Computed redesign of a three-helix minibinder against 7,8-dihydroneopterin aldolase

The target was 7,8-dihydroneopterin aldolase from a member of the Bacillota, an enzyme of folate biosynthesis. The chain used may be one domain of the full protein.

Target sequence: MDKIYFNGMSFYGYHGVFGAEAELGQRFYVDLELSLDLSRAGASDDLHDTVNYADIFTCVQKIVEGERFHLVEKLTAVIAERLLEQFPLHEVKAKVTKPNPPINGHYESVAIEMIRRREDFAS

The binder was a minibinder of 63 residues.

Starting binder sequence: GENMTDEELFAELRRAGMSPGEQRFAREQLAKAEAEKDPEKRRELRERVHQVALREARKLLAQ

The predicted pose of the binder on its target:
């Protein structure tokens, strides 16, 4: 299946269980792999045959900057699920990264990656 | 408030039993504050990190 990638998006958010994270915030990085059929857009050269990249960015931005969760796992799940809900995607792979402090050199970050598919929304 | 050095801050955080991960978060915040080029903003950011971290330490001691 064809893919659209968003690499290295970053946003300032207030997610975390530690009270200082909720008060001081930190920068979170988001990478996306969006699965959809792009053959029609590739043939037509028509913007209506693909997804609007700015709308994808804004959707993620509103979640990371405007909402607060305790777990990165929850944040990651919400991002993937909201994108499937709002856009005609078959699958979303979302990866959220909390960067490591620069003092420690030996490990740079912690990241959570989740996959959500259209069929996950079947009732 | 009292003027506290970063070393004194982390001594207090350790004494309160703050986890290494929580202490690392405070170090990241101080490193970010040091990168601020405006001296007044840098001072305000540093003071806020100390204030918030000490509040978290006091919560741990109260448990």
């Amino acid at each position: 299946m064809d893919k659209i990638y968003f690499n290295g998006m970053s946003f300032y958010g207030y997610h975390g269980v530690f009270g200082a994270e909720a008060e001081l915030g930190q920068r979170f990085y988001v990478d996306l792999e969006l699965s959809l059929d792009l053959s029609r857009a590739g043939a037509s050269d028509d913007l209506h045959d693909t997804v609007n990249y700015a709308d994808i960015f804004t959707c993620v931005q509103k979640i990371v900057e405007g909402e607060r969760f305790h777990l990165v796992e929850k944040l990651t799940a919400v991002i993937a699920e909201r994108l499937l809900e709002q856009f005609p995607l078959h699958e979303v792979k979302a990866k959220v990264t909390k960067p490591n402090p620069p003092i420690n050199g030996h490990y740079e970050s912690v990241a959570i990656e989740m996959i959500r598919r259209r069929e996950d929304f079947a009732s | 408030g009292e003027n506290m050095t970063d070393e004194e801050l982390f001594a207090e955080l350790r004494r309160a039993g703050m986890s290494p991960g929580e202490q690392r978060f405070a170090r990241e915040q101080l490193a970010k504050a040091e990168a601020e080029k405006d001296p007044e903003k840098r001072r305000e950011l540093r003071e806020r990190v100390h204030q918030v971290a000490l509040r978290e330490a006091r919560k741990l001691l109260a448990q």

Every structure and every outcome below was computed, not measured: a model predicted each interface and scored it, and the changes in binding are differences between those scores. Whether any of these designs binds in reality is unknown.

In the starting pose, binder helices 2 and 3 lay against a stretch of the target running from Phe18 to Gln26, with a loop around Asn100 at one edge. Binder Phe25, on helix 2, had the broadest contact, touching target Phe18, Ala20, Glu21, Leu24 and Gln26. Binder Met18, Glu22 and Glu56 also met target Phe18. On helix 3, Val52 rested against target Ala20, Glu23 and Leu24, while Arg55 formed a salt bridge with target Glu23. Binder Gln29 and Arg48 hydrogen-bonded to the target backbone at Gly25 and Glu23, Lys32 hydrogen-bonded to target Tyr12, and Glu28 touched target Asn100. This design was the first baseline.

Trial 1 made the replacement p.Phe25Leu in the middle of helix 2. The variant scored below the baseline, which was kept. Phe25 had covered five target residues; with leucine, the model gave no dependable placement, so no new contacts can be read. A likely reason is the loss of the aromatic ring, since leucine is oily but smaller.

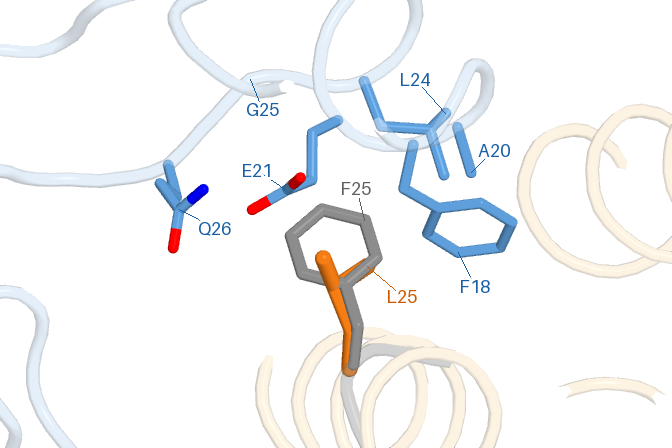
Binder p.Phe25Leu laid onto the earlier design's pose, old side chain gray and new one orange, with target Phe18, Ala20, Glu21, Leu24, Gly25 and Gln26 in blue. Here and below, any dashes link polar atoms that lie close in one sampled model; the text counts only contacts that most of the models share.

Trial 2 turned to helix 3 with p.Val52Phe. Predicted affinity fell, and the baseline stayed. Val52 had been a small contact against target Ala20, Glu23 and Leu24. The phenylalanine variant had no reliable pose either; its ring may simply be too large for a place that valine filled.

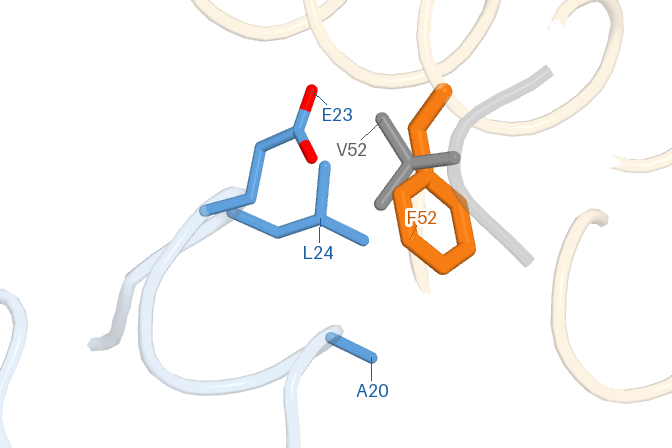
Binder p.Val52Phe beside target Ala20, Glu23 and Leu24.

Trial 3 returned to position 25 with p.Phe25Met. It came out behind in the prediction, so the baseline was unchanged. Methionine is long, flexible and oily, yet the model could not settle the variant against the target. As with leucine, the missing aromatic ring is the plausible cause.

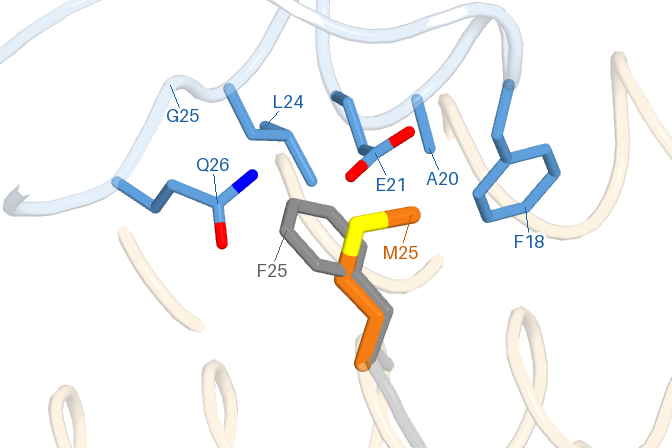
Binder p.Phe25Met laid onto the earlier design's pose, near target Phe18, Ala20, Glu21, Leu24, Gly25 and Gln26.

Trial 4 combined p.Glu22Met+p.Arg24Gln, both on helix 2. The pair was less likely to bind, by the model, and was not carried forward. Glu22 had touched target Phe18, and Arg24 had only grazed Asn100, Pro101 and Tyr107. With no trustworthy pose for the variant, the contacts do not explain the drop or show which replacement mattered.

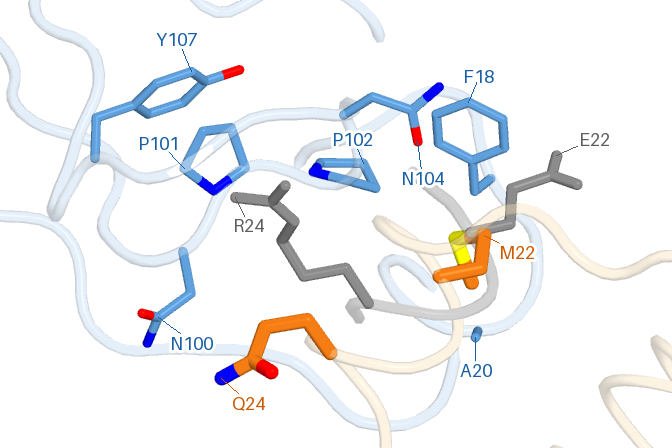
Binder p.Glu22Met and p.Arg24Gln near target Phe18, Ala20, Asn100, Pro101, Pro102, Asn104 and Tyr107.

Trial 5 paired p.Glu28Lys+p.Lys32Tyr, further along helix 2. Predicted affinity was essentially level with the baseline, which was retained. Lys28 gained hydrogen bonds to target Gln26 and to the backbone of Pro99, and touched Asn100 and Pro101. Tyr32 exchanged the bond to Tyr12 for one to the Pro99 backbone, plus contact with Pro101. Meanwhile binder Phe25 and Glu56 lost their contact with target Phe18, and Gln29 lost Leu24. The new polar contacts may have been offset by those losses.

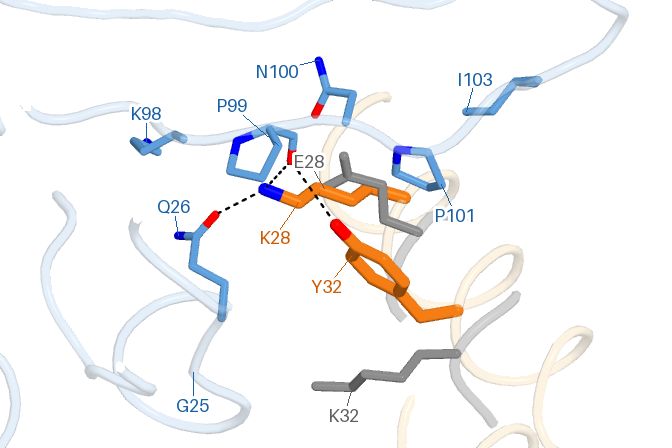
Binder p.Glu28Lys and p.Lys32Tyr near target Gly25, Gln26, Lys98, Pro99, Asn100, Pro101 and Ile103.

Trial 6 made one replacement, p.Gln29His, on helix 2. Predicted affinity rose, and this variant became the new baseline. His29 kept both of glutamine's contacts, touching target Leu24 and hydrogen-bonding to the Gly25 backbone. Around it, Arg24 gained a hydrogen bond to the Pro101 backbone, Phe25 reached Pro102, and Glu28 hydrogen-bonded to Asn100; Lys32 lost Tyr12 and Arg48 lost Leu24. Histidine suits the spot perhaps because it is both polar and aromatic.

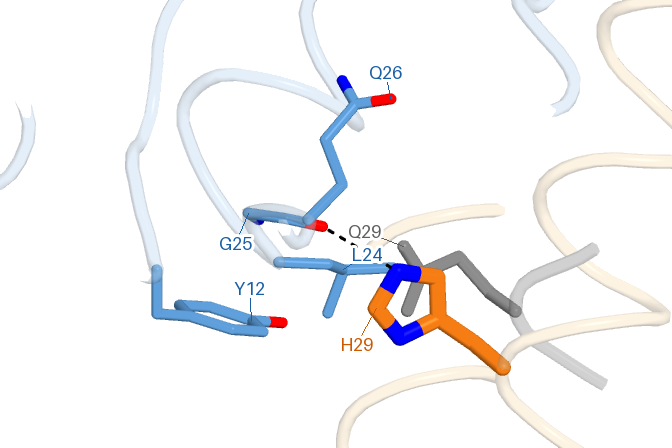
Binder p.Gln29His near target Tyr12, Leu24, Gly25 and Gln26.

Trial 7 joined three helix 2 replacements, p.Arg24Gln+p.Phe25Tyr+p.Glu28Asn. The combination scored above the baseline and took its place. Gln24 gave up Arg24's hydrogen bonds to the backbone of Pro101 and Ile103 and touched target Asn104 instead. Tyr25 kept most of phenylalanine's contacts, lost Gln26, and added Asn100 and a hydrogen bond to the Gly25 backbone. Asn28 still touched and hydrogen-bonded to target Asn100. Tyrosine's ring with an added polar group offers a plausible reason, but the three effects cannot be separated.

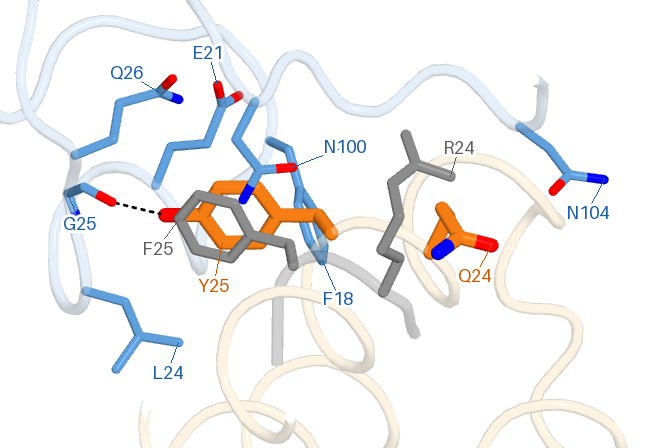
Binder p.Phe25Tyr and p.Arg24Gln near target Phe18, Glu21, Leu24, Gly25, Gln26, Asn100 and Asn104.

Trial 8 brought in p.Ala26Leu+p.Arg48Lys, one on each of the two contacting helices. The pair came out far ahead in the prediction and became the baseline. Ala26 had made no steady contact, whereas Leu26 reached target Phe18. Lys48 lost Arg48's salt bridge with Glu23 but touched Leu24. The added oily contact at Phe18 may have helped, though the gain belongs to the pair.

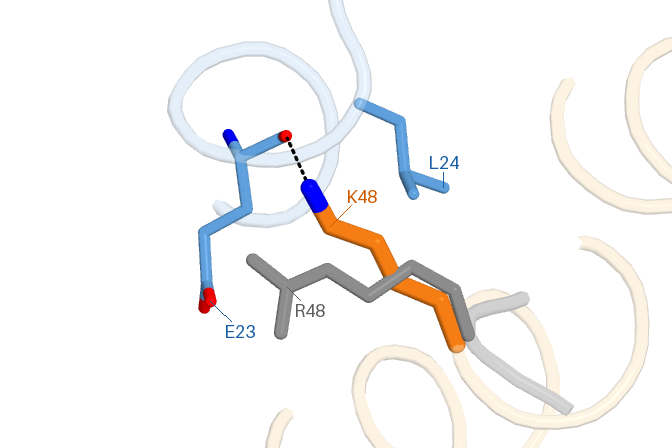
Binder p.Arg48Lys near target Glu23 and Leu24.

Trial 9 tested p.Val52Tyr on helix 3. Predicted affinity fell sharply, and the baseline stood. Tyr52 gained contact with target Gly19 and a hydrogen bond to the Ala20 backbone, but lost Leu24. Elsewhere Met18 and Tyr25 came away from Phe18, and Gln24 from Asn104, although Glu22 picked up Ala20. The extra bulk probably disturbed the neighboring contacts, a reading that also fits phenylalanine here.

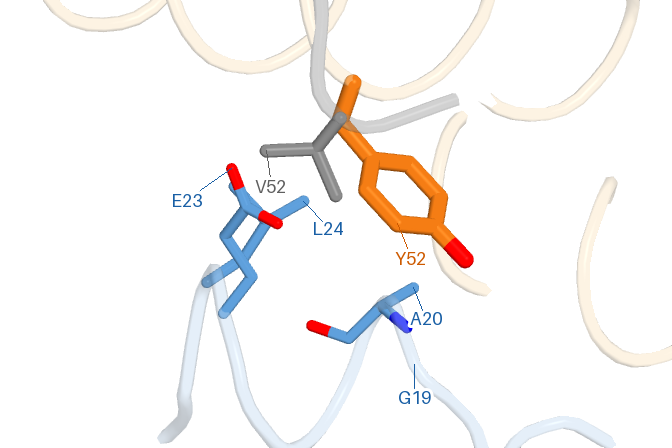
Binder p.Val52Tyr near target Gly19, Ala20, Glu23 and Leu24.

Trial 10 combined p.Leu26Met+p.Glu56Leu. It was much less likely to bind, by the model, and the baseline was kept. Met26 touched target Ala20 and Leu24 instead of Phe18. Leu56 held Gly19 and Ala20 but lost Phe18; it also removed a negative charge lying close to target Glu23, which might have been expected to help. Met18 and Tyr25 lost Phe18 as well. Weaker cover of that aromatic residue is a reasonable explanation, with neither replacement singled out.

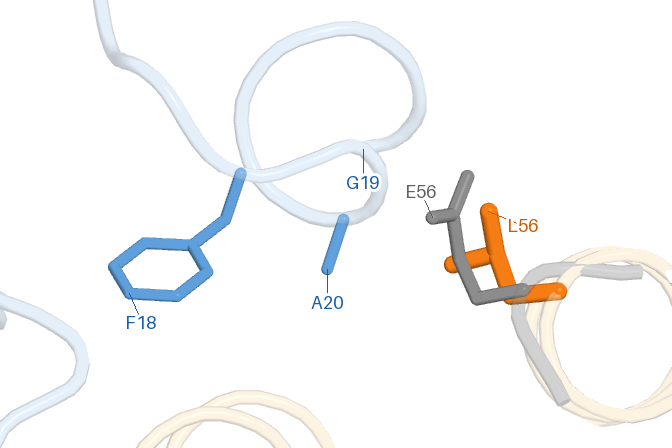
Binder p.Glu56Leu near target Phe18, Gly19 and Ala20.

Trial 11 made p.Met18Thr+p.Asn28Val+p.Arg55Leu together. The triple variant scored far below the baseline and was dropped. Thr18 no longer met target Phe18, Val28 touched Asn100 without hydrogen-bonding to it, and Leu55 lost the salt bridge with Glu23. Valine and leucine side chains cannot replace those polar interactions, which may account for part of the fall; the shares are unknown.

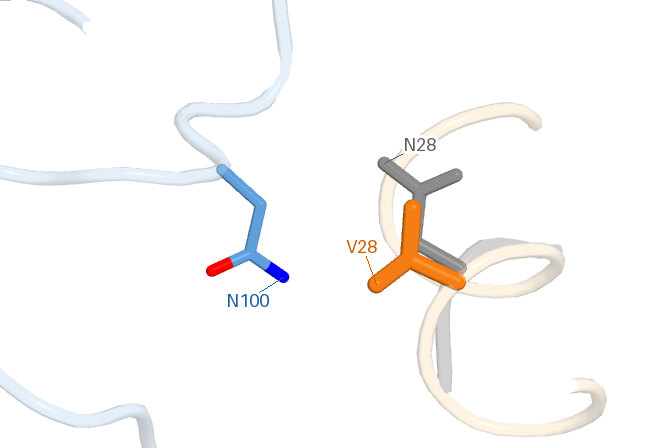
Binder p.Asn28Val near target Asn100.

Trial 12 combined p.Met18Val+p.Gly21Phe+p.His29Ile. Predicted affinity dropped by a large margin, leaving the baseline in place. Val18 lost target Phe18, while Phe21 gained it. Ile29 only grazed Gly25, without histidine's hydrogen bond or its contact with Leu24. Tyr25 lost Phe18 and Pro102, and Pro20 lost Asn104, despite new contacts from Glu22 and Leu26 to Ala20. Isoleucine's inability to hydrogen-bond through its side chain probably contributed.

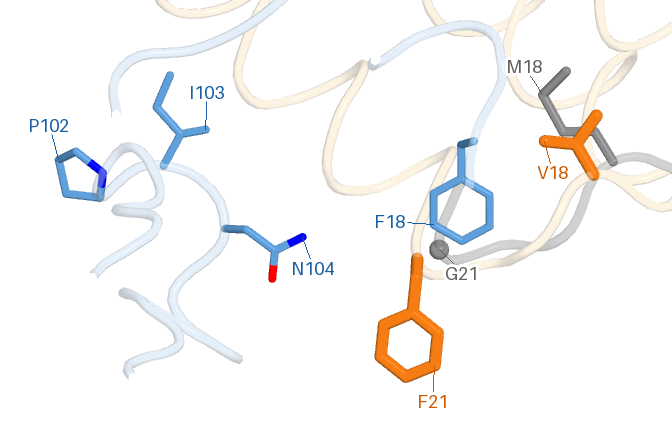
Binder p.Gly21Phe and p.Met18Val near target Phe18, Pro102, Ile103 and Asn104.

Trial 13 paired p.Tyr25Asp+p.Leu26Phe. It came out far behind in the prediction, and the baseline did not change. Tyr25 had been the most connected binder residue, and Leu26 had touched Phe18. The variant had no dependable pose. Aspartate is small and charged, so it probably could not stand in for tyrosine's ring, but the effect of Phe26 remains unresolved.

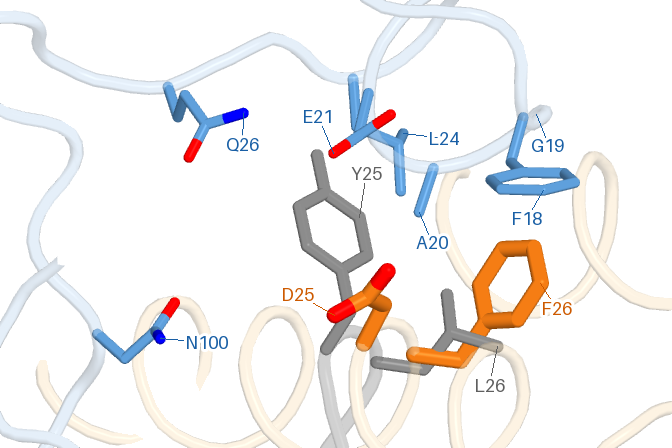
Binder p.Tyr25Asp and p.Leu26Phe near target Phe18, Gly19, Ala20, Glu21, Leu24, Gln26 and Asn100.

Trial 14 made p.Glu22Gln+p.Asn28Ser on helix 2. The pair scored far below the baseline and was set aside. Gln22 still touched target Phe18, but Ser28 made no steady contact where Asn28 had touched and hydrogen-bonded to Asn100. Tyr25 also lost Asn100, and Pro20 lost Asn104. Serine's shorter side chain may explain the loss at Asn100.

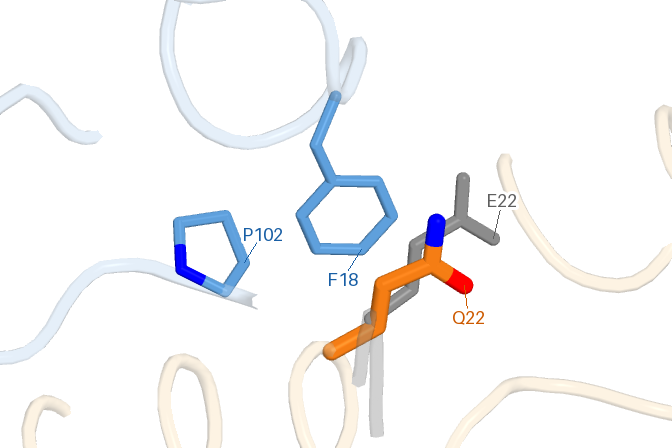
Binder p.Glu22Gln near target Phe18 and Pro102.

Trial 15 made p.Glu22Asn alone. Predicted affinity fell, and the baseline was retained. Asn22 kept the contact with target Phe18, so the direct contact does not explain the result. The differences lay nearby: Gln24 lost Asn104, and Tyr25 lost both its contact and its backbone hydrogen bond with Asn100.

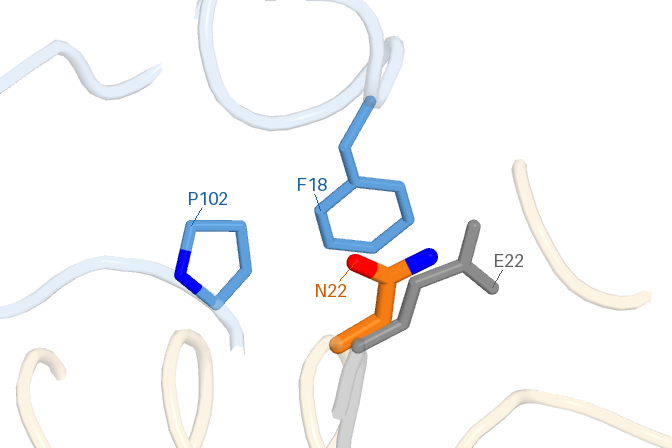
Binder p.Glu22Asn near target Phe18 and Pro102.

Trial 16 changed three helix 3 residues, p.Lys48His+p.Arg55Met+p.Glu56Lys. The variant was far less likely to bind, by the model, and the baseline remained. Lys48 had touched Leu24, Arg55 had paired with Glu23, and Glu56 had covered Phe18, Gly19 and Ala20. No reliable pose showed what replaced them. Uncharged Met55 cannot form the salt bridge, a likely but unisolated part of the loss.

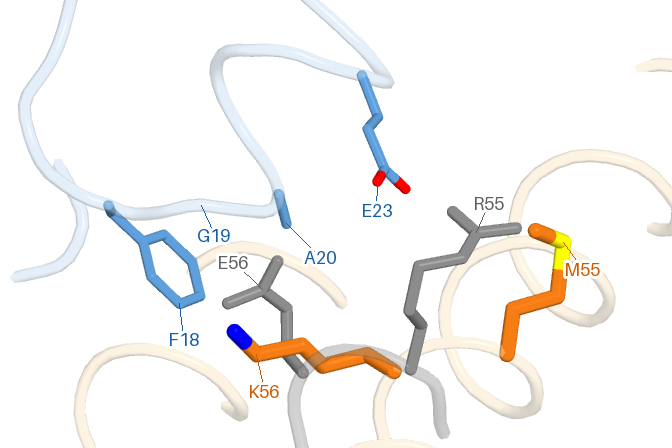
Binder p.Glu56Lys and p.Arg55Met near target Phe18, Gly19, Ala20 and Glu23.

Trial 17 combined p.Tyr25Ala+p.Asn28Gly. Predicted affinity fell steeply, and the baseline held. Ala25 kept Phe18, Pro102 and the backbone hydrogen bond to Asn100, but lost Ala20, Glu21, Leu24 and the bond to the Gly25 backbone. Gly28 only skimmed Asn100. Both side chains were much smaller, which plausibly left the surface poorly covered.

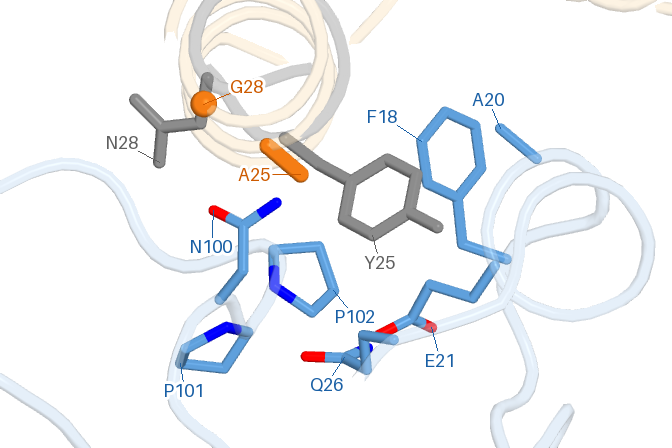
Binder p.Tyr25Ala and p.Asn28Gly near target Phe18, Ala20, Glu21, Gln26, Asn100, Pro101 and Pro102.

Trial 18 made the single replacement p.Gln24Tyr. It scored far below the baseline, which was kept. Tyr24 still touched target Asn104, and Lys32 gained a hydrogen bond to Asn100. Yet Tyr25 lost its contact and backbone bond with Asn100, and Asn28 lost its hydrogen bond there. Tyrosine's larger size may have upset this polar edge.

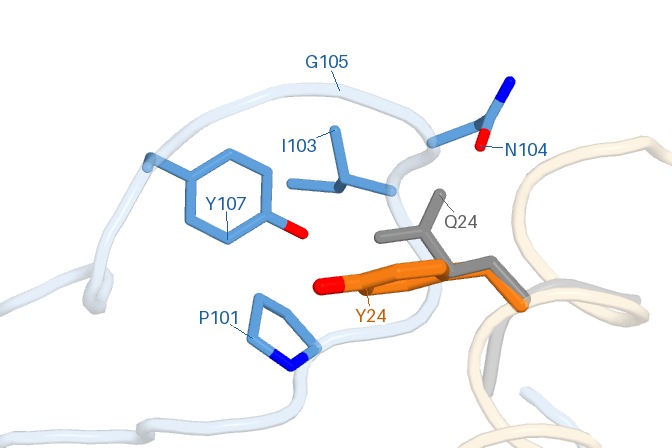
Binder p.Gln24Tyr near target Pro101, Ile103, Asn104, Gly105 and Tyr107.

Trial 19 joined p.Met18Ser+p.Glu22Met+p.Tyr25Phe. The combination came out far behind in the prediction, and the baseline was unchanged. Ser18 lost Phe18, while Met22 added Ala20 and Pro102. Phe25 regained Gln26 but lost Phe18, Asn100 and the bond to the Gly25 backbone. Phenylalanine lacks tyrosine's hydroxyl, a plausible contributor, though the replacements were not separated.

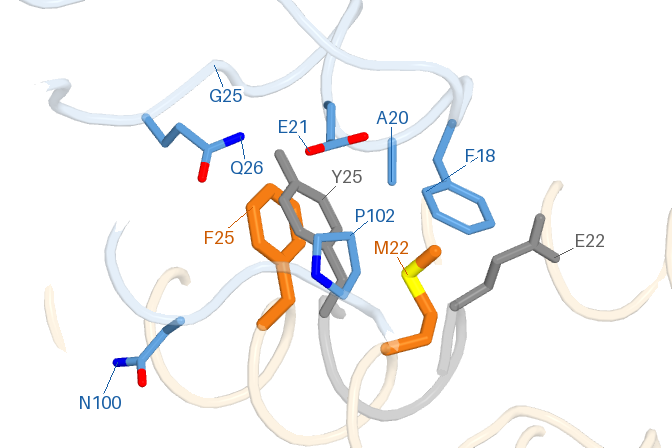
Binder p.Tyr25Phe and p.Glu22Met near target Phe18, Ala20, Glu21, Gly25, Gln26, Asn100 and Pro102.

The best design overall was therefore the one formed in trial 8, carrying p.Arg24Gln, p.Phe25Tyr, p.Ala26Leu, p.Glu28Asn, p.Gln29His and p.Arg48Lys. It scored far above the starting design, and its predicted interface was confident.

Final binder sequence: GENMTDEELFAELRRAGMSPGEQQYLRNHLAKAEAEKDPEKRRELREKVHQVALREARKLLAQ

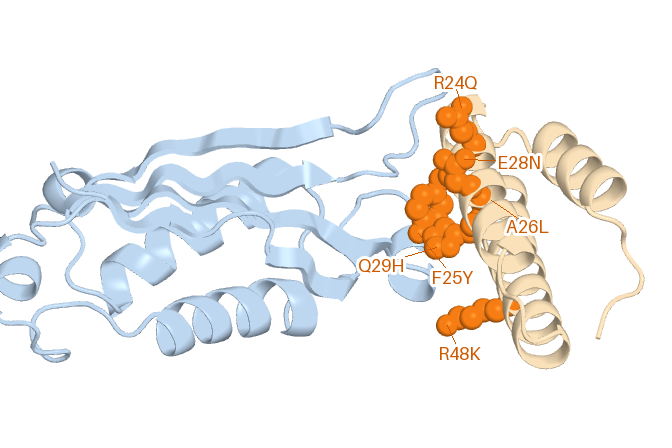
The whole final complex, target pale blue and binder pale orange, with the side chains that differ from the start as orange spheres.

For this target, the predictions favor a broad aromatic residue at binder position 25, over Phe18 to Leu24. Leucine and methionine each scored lower there alone; tyrosine arrived in a favorable combination and adds polar contacts. Position 52 favors compact valine, since both larger aromatics lost when tested singly. Position 29 favors histidine, which touches Leu24 and bonds to the Gly25 backbone. At the Asn100 edge, asparagine at 28 is the best-supported choice, although its replacements were always tested in company. Glutamine at 24 is favored over tyrosine, and glutamate at 22 over asparagine, even though neither replacement lost its own main contact.

Other lessons are more tentative because the replacements came together. Methionine at 18 and leucine at 26 appear useful against target Phe18, arginine at 55 pairs with Glu23, and glutamate at 56 is best kept despite its nearness to that same acidic residue. Lysine at 48 came in with a large predicted gain, shared with Leu26. What to avoid is bulk at 52 or 24, loss of the aromatic ring at 25, and any exchange that gives up the polar contacts at Gly25 and Asn100 for oiliness alone.